Biochemist: The target is a PTS EIIB type-3 domain-containing protein from Bacilli, possibly just one domain of it. Its sequence is: MKVLLACGGGMSSSILAENLVAEAKKNGDEDFYMEATGTEAVGLKMQQEDWDALLLAPQVSFRKAHLQKEADAKGIPLIPIEGVLYTPMGIPDLYRLVKESVGK

The binder is a nanobody that starts as: QVQLQESGGGLVQAGGSLRLSCAASGSTFSTLVMGWYRQAPGKEREFVAAITSDGSTKYRDSVKGRFTISRDNAKNTVYLQMNSLKPEDTAVYYCAAVHGFYDDGKIYWGQGTQVTVSS

The two are predicted to dock like this:
């Protein structure tokens, strides 16, 4: 499963991605791949590669309507991350939400 | 750098209530995400509840409606109100804290307080 995170930048998005990959591995999903990128680069990333889901960091929630159109054009879910899910404490539930949204 | 001290554990009969407290120091409490985990003998530590700095909450499904997490920023304290306790709630309860959204990526842990629910 290959997942793109739209974020505002900074280290928090990279640490989240590392933790979510580790959670996936813990659940036997060793092919789980995740990458974080700025909202301005999402279009290019989606053009260059195929993705199974687009996640949206809370800091860039104002971009949701635009990014939903990009996700819809590729036939993939857009998953906004809010509250406790965007913390180390929420990682198991976030992984479950992503897996359910992709249908795997 | 964050120090956490739990209190309020003990022995209670099924159907009873307990309130756990966790005092935090060594960081700005109002920016911390606070939570509770528990660990029964021979089992993995499991998430119970968390509350963000702005008051958003999340609960383990098995405790929804029975447990309430709250915070008092003036006292640097997080609480877990546990109602309708069941024998399966028996565990060591740990207070947990993180700095904001993945600041340093670490979960800081308290030493734990025992909760025992008799049938």
């Amino acid at each position: 499963m290959k997942v793109l995170l739209a974020c505002g930048g900074g280290m928090s998005s990279s640490i989240l991605a590392e933790n979510l990959v580790a959670e996936a591995k813990k659940n036997g999903d060793e092919d789980f791949y995740m990458e974080a990128t700025g909202t301005e680069a999402v279009g290019l990333k989606m053009q260059q590669e195929d993705w199974d889901a687009l996640l949206l960091a809370p800091q860039v929630s104002f971009r949701k309507a635009h990014l939903q159109k990009e996700a819809d054009a590729k036939g993939i879910p857009l998953i906004p991350i809010e509250g406790v899910l965007y913390t180390p404490m929420g990682i198991p539930d976030l992984y479950r939400l992503v897996k359910e949204s992709v249908g795997k | 750098q964050v120090q956490l001290q739990e209190s309020g554990g003990g022995l209670v009969q099924a159907g009873g209530s307990l309130r756990l407290s966790c005092a935090a120091s060594g960081s700005t409490f109002s920016t911390l995400v606070m939570g509770w985990y528990r660990q029964a003998p021979g089992k993995e530590r499991e998430f119970v509840a968390a509350i963000t700095s702005d008051g958003s909450t999340k609960y383990r499904d098995s405790v929804k409606g029975r447990f309430t997490i709250s915070r008092d920023n003036a006292k640097n304290t997080v609480y877990l109100q546990m109602n309708s306790l069941k024998p399966e709630d028996t565990a060591v309860y740990y207070c947990a804290a993180v700095h904001g959204f993945y600041d340093d990526g670490k979960i800081y842990w308290g030493q734990g307080t025992q909760v025992t629910v008799s049938s």

Where do they meet?

Structural biologist: At the target loop from G83 to T87 and nearby helical residues, including S12, P88, M89 and D93. The binder's CDR2 lies against target V84, CDR1 touches T87, and CDR3 covers S12 and Y86 through M89. Numbering runs sequentially along each chain, without an antibody scheme. All structures and outcomes here are computed, not measured.

Biochemist: What does T52Y do in the binder's CDR2?

Structural biologist: It is predicted to weaken binding greatly. Threonine rests against target G83 and V84, whereas the tyrosine design has no reliable placement. The ring is probably too bulky so close to the loop.

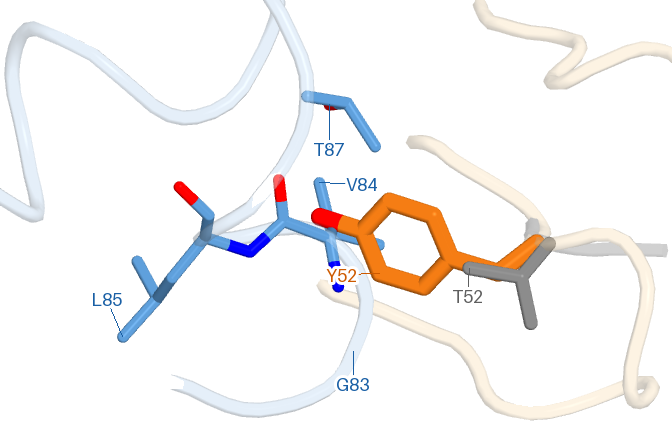
T52Y laid onto the parent's pose near target G83, V84, L85 and T87, with the old side chain gray, the new one orange and target residues blue. Each close-up shows one of several predicted models, with close polar atoms joined by dashes; a bond that most other predictions lack is treated as absent in the text.

Biochemist: And F101D, in CDR3?

Structural biologist: The modelled interface improves, and this design becomes the parent for further changes. Phenylalanine's packing against target Y86 and T87 gives way to a backbone hydrogen bond with S12, while binder Y102 gains a hydrogen bond to target N19. The smaller residue may let its neighbour settle in.

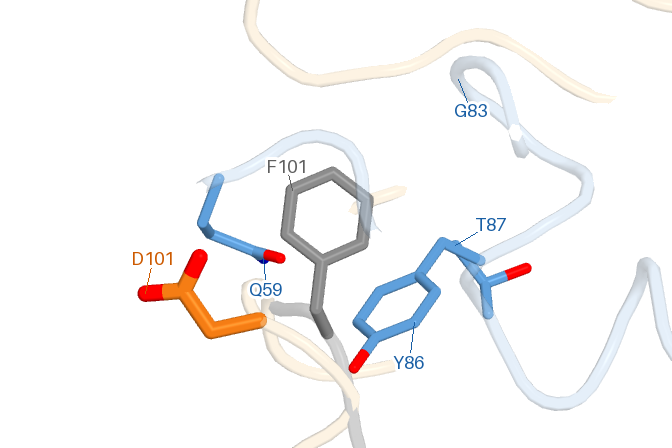
F101D beside target Q59, G83, Y86 and T87.

Biochemist: What about Y102W at that neighbour?

Structural biologist: The predicted effect is neutral, so tyrosine stays. It occupies a largely nonpolar patch formed by target I15, L16, N19, Y86, T87, P88 and I91. Tryptophan covers these plus S12, and hydrogen-bonds to the Y86 backbone instead of N19, apparently an even trade.

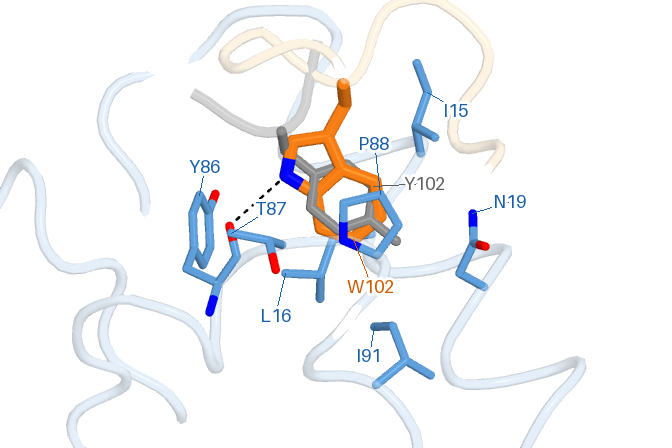
Y102W among target I15, L16, N19, Y86, T87, P88 and I91.

Biochemist: How does M34F fare in CDR1?

Structural biologist: The modelled interface holds steady, and the change is not kept. Either side chain only grazes target M89. Binder I107 loses its contact with M89 at no evident cost.

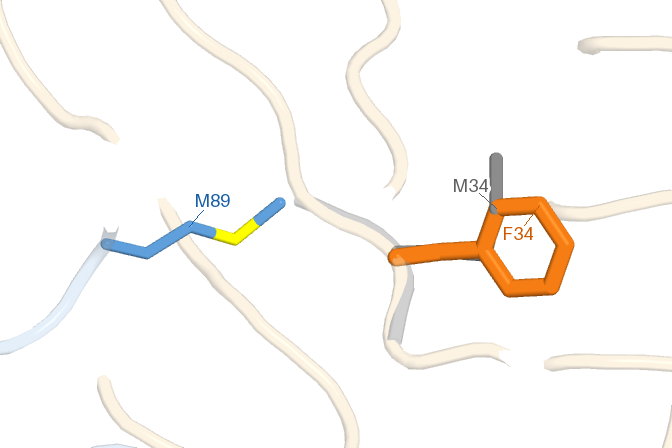
M34F near target M89.

Biochemist: Back in CDR3, what does Y102F do?

Structural biologist: Predicted binding is about the same, and the parent stands. Phenylalanine keeps the packing and adds target S12, but lacks the hydroxyl that bonds to N19. That bond seems dispensable.

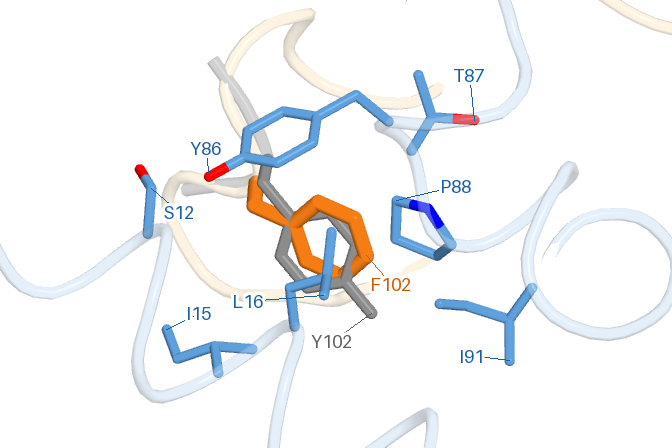
Y102F with target S12, I15, L16, Y86, T87, P88 and I91.

Biochemist: And G105P, further along the loop?

Structural biologist: The predicted effect is strongly negative. Glycine skims target I15, N19 and P88, and with proline the binder cannot be placed confidently. Proline may crowd this spot or forbid a backbone shape that glycine allows.

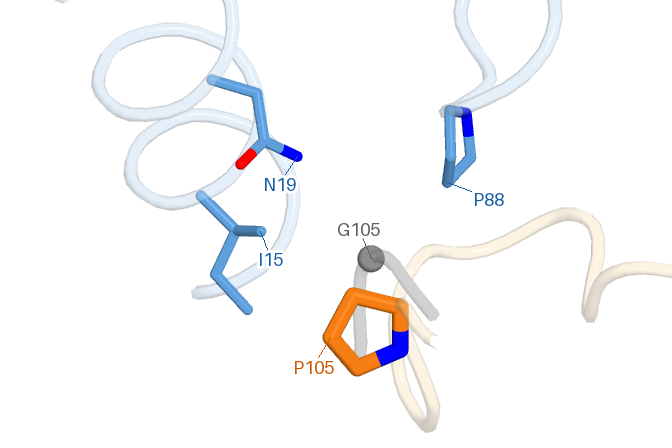
G105P near target I15, N19 and P88.

Biochemist: What happens with I107E, near the end of CDR3?

Structural biologist: The modelled interface deteriorates sharply. Isoleucine lies against target P88 and M89, while glutamate yields no trustworthy complex. A charge is probably a poor match for those nonpolar side chains.

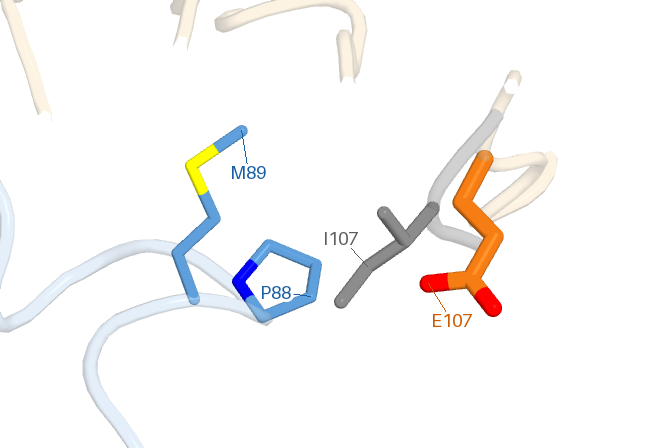
I107E overlaid on the parent's pose beside target P88 and M89.

Biochemist: What about G105L?

Structural biologist: It is predicted to weaken binding severely. Glycine's light contacts give way to an uncertain placement. Since leucine and proline both do this, the position likely needs glycine's small size, its flexibility, or both.

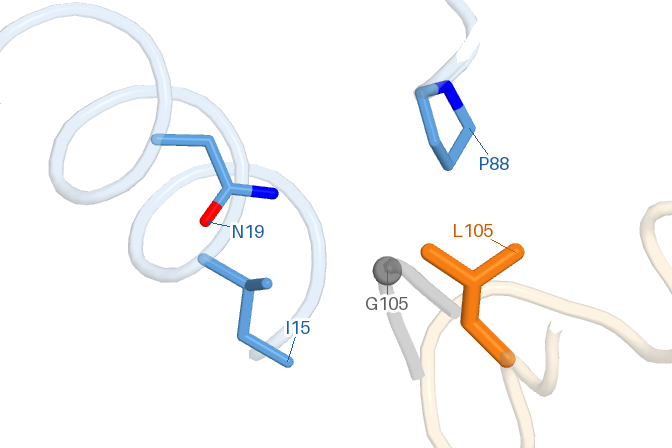
G105L laid onto the parent's pose near target I15, N19 and P88.

Biochemist: How does D103Y turn out, also in CDR3?

Structural biologist: Predicted binding hardly moves, so aspartate remains. It only brushes target S12 and I15, whereas the new tyrosine enters the nonpolar patch, with a hydrogen bond to N19 and a backbone one to S12. Binder Y102 meanwhile loses its I15 and L16 packing and its N19 bond, so one ring seems merely to displace another.

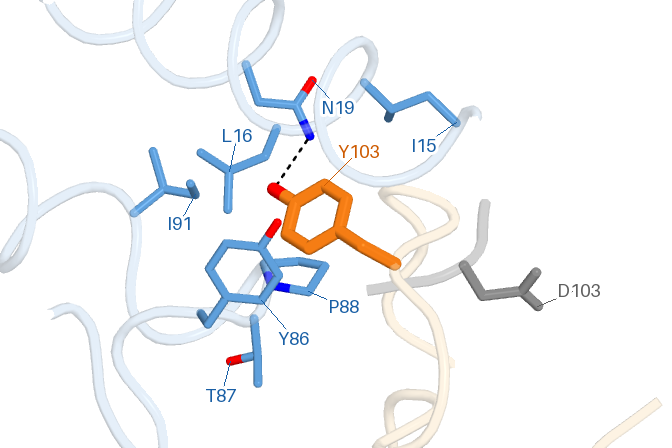
D103Y among target I15, L16, N19, Y86, T87, P88 and I91.

Biochemist: And V98L, at the base of CDR3?

Structural biologist: The modelled interface deteriorates greatly. Valine fits against target T87, P88 and M89, but leucine leaves no dependable arrangement. There may be no room for a longer side chain.

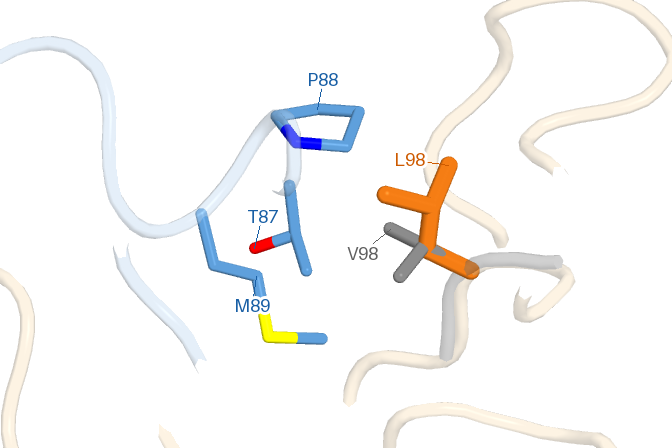
V98L overlaid on the parent's pose at target T87, P88 and M89.

Biochemist: What does D104L do in the middle of CDR3?

Structural biologist: Its predicted effect is negative. Leucine presses on target I15, which aspartate hardly reaches. Binder Y102, however, picks up target P58 and loses its I15 and L16 packing and its N19 bond. The loop may be rearranging unfavorably, though those losses need not be the cause.

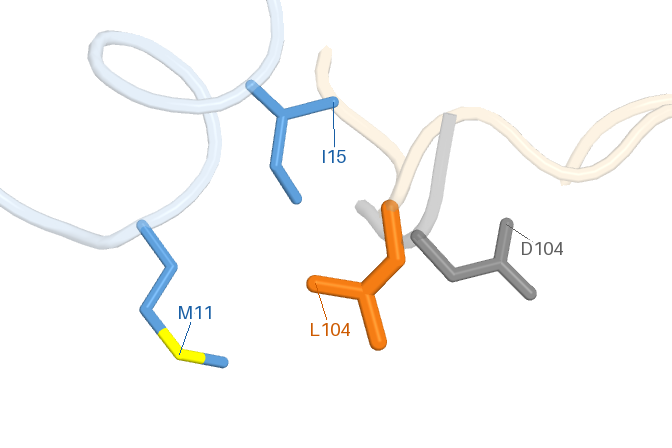
D104L beside target M11 and I15.

Biochemist: What about V98A?

Structural biologist: It is predicted to strengthen binding, and joins F101D in the parent. Of valine's contacts, alanine keeps only target P88, but binder V33 now reaches target M89 and binder G105 forms a backbone hydrogen bond to target N19. Less bulk probably lets the surrounding loops sit closer.

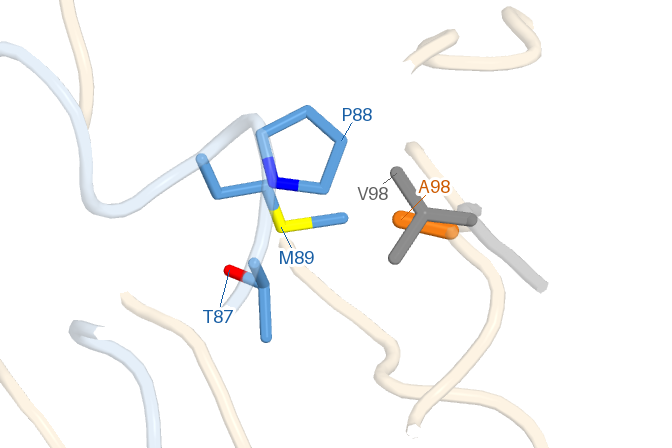
V98A at target T87, P88 and M89.

Biochemist: And A98Y from there?

Structural biologist: The predicted effect is heavily negative. Alanine's compact contact with target P88 is replaced by no convincing complex. Together with leucine, this suggests a tight size limit.

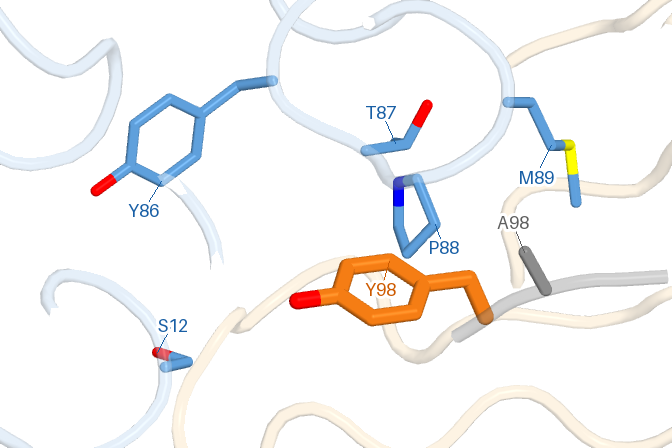
A98Y with target S12, Y86, T87, P88 and M89.

Biochemist: How does Y102T fare?

Structural biologist: The modelled interface is about as good as before, and the parent is retained. Threonine gives up tyrosine's broad packing and its bond to target N19, only skimming S12 and I15. The contacts do not explain why this costs so little.

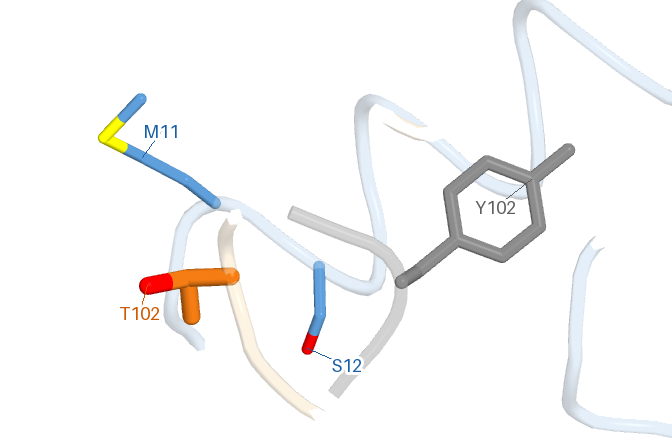
Y102T near target M11 and S12, with the old binder laid onto the new pose.

Biochemist: And D103V?

Structural biologist: Predicted binding stays level, so it is not carried forward. In this parent, aspartate makes a backbone hydrogen bond to target S12, while valine just grazes I15. Binder Y102 loses packing against target N19 but gains S12 and a bond to the T87 backbone, which may compensate.

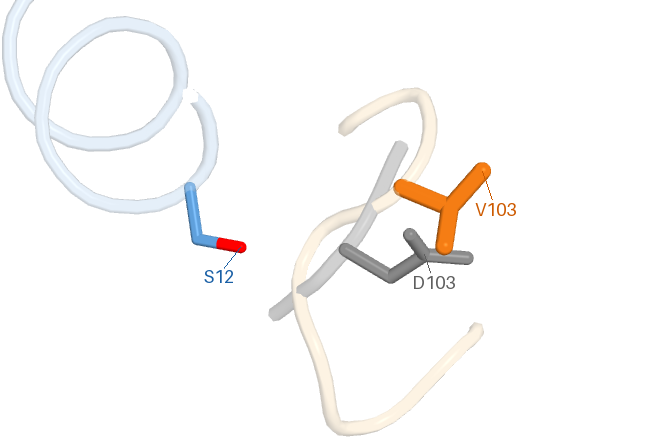
D103V beside target S12.

Biochemist: What does Y102W do in the parent carrying V98A?

Structural biologist: Here the modelled interface improves, making this the new parent. Tryptophan again covers tyrosine's patch plus target S12, trading the N19 bond for one to the Y86 backbone. Binder G105 also loses its N19 bond. The same change is neutral alongside V98, so alanine may help the larger ring seat, though tryptophan touches the same residues in both designs.

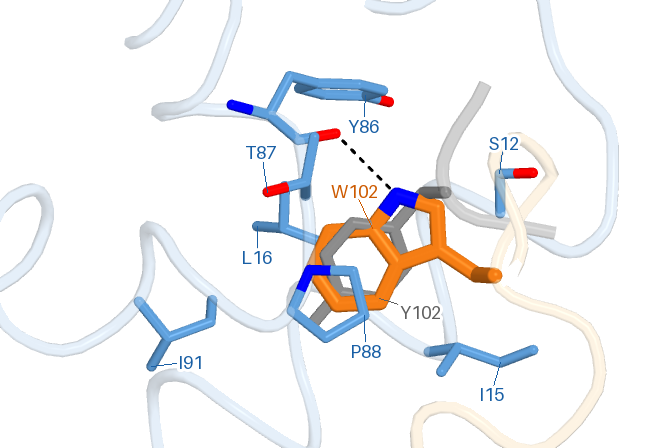
Y102W with target S12, I15, L16, Y86, T87, P88 and I91.

Biochemist: And K58Y, in CDR2?

Structural biologist: That is predicted to weaken binding. Both residues lie against target V84, L85 and D93, and tyrosine even adds a hydrogen bond to D93. Lysine's positive charge may suit that acidic residue better, although their salt bridge in the starting design is absent from this parent.

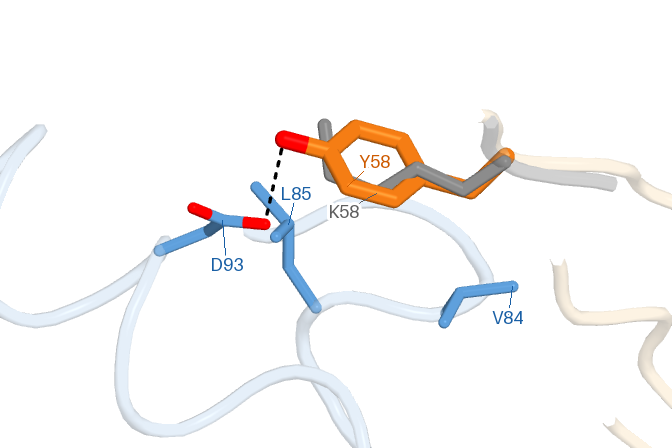
K58Y at target V84, L85 and D93.

Biochemist: Which design comes out best overall?

Structural biologist: V98A/F101D/Y102W, whose confidently modelled interface is far better than the starting one. Its sequence is: QVQLQESGGGLVQAGGSLRLSCAASGSTFSTLVMGWYRQAPGKEREFVAAITSDGSTKYRDSVKGRFTISRDNAKNTVYLQMNSLKPEDTAVYYCAAAHGDWDDGKIYWGQGTQVTVSS

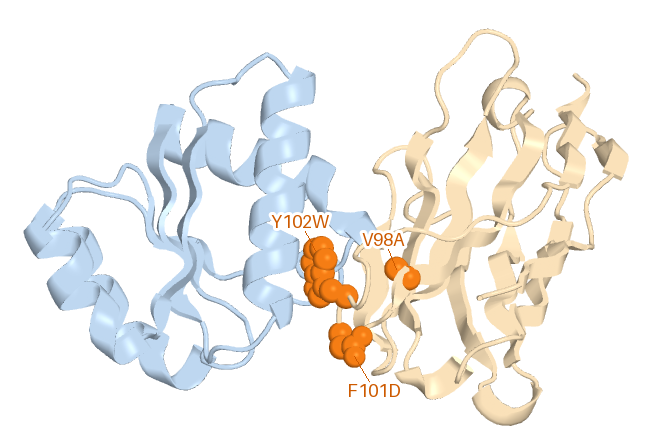
The whole final complex, with the target pale blue, the binder pale orange and the V98A/F101D/Y102W side chains as orange spheres.

Biochemist: So what does this target want from a binder?

Structural biologist: The predictions favor nonpolar cover for target P88 and M89, supplied by binder V33, framework Y37, I107 and a small residue at 98, where alanine does best. Against target V84, the binder keeps compact A50 and T52, with K58 near target D93. In CDR3, they favor aspartate over phenylalanine at 101 and, alongside A98, tryptophan at 102 spanning the patch between target I15 and P88, although a ring there is not essential.

They favor keeping binder G105 and D104, and avoiding bulk at 52 or 98, a negative charge at 107 and tyrosine at 58. Binder positions 34 and 103 tolerate the changes tried, and extra contacts alone do not ensure stronger predicted binding.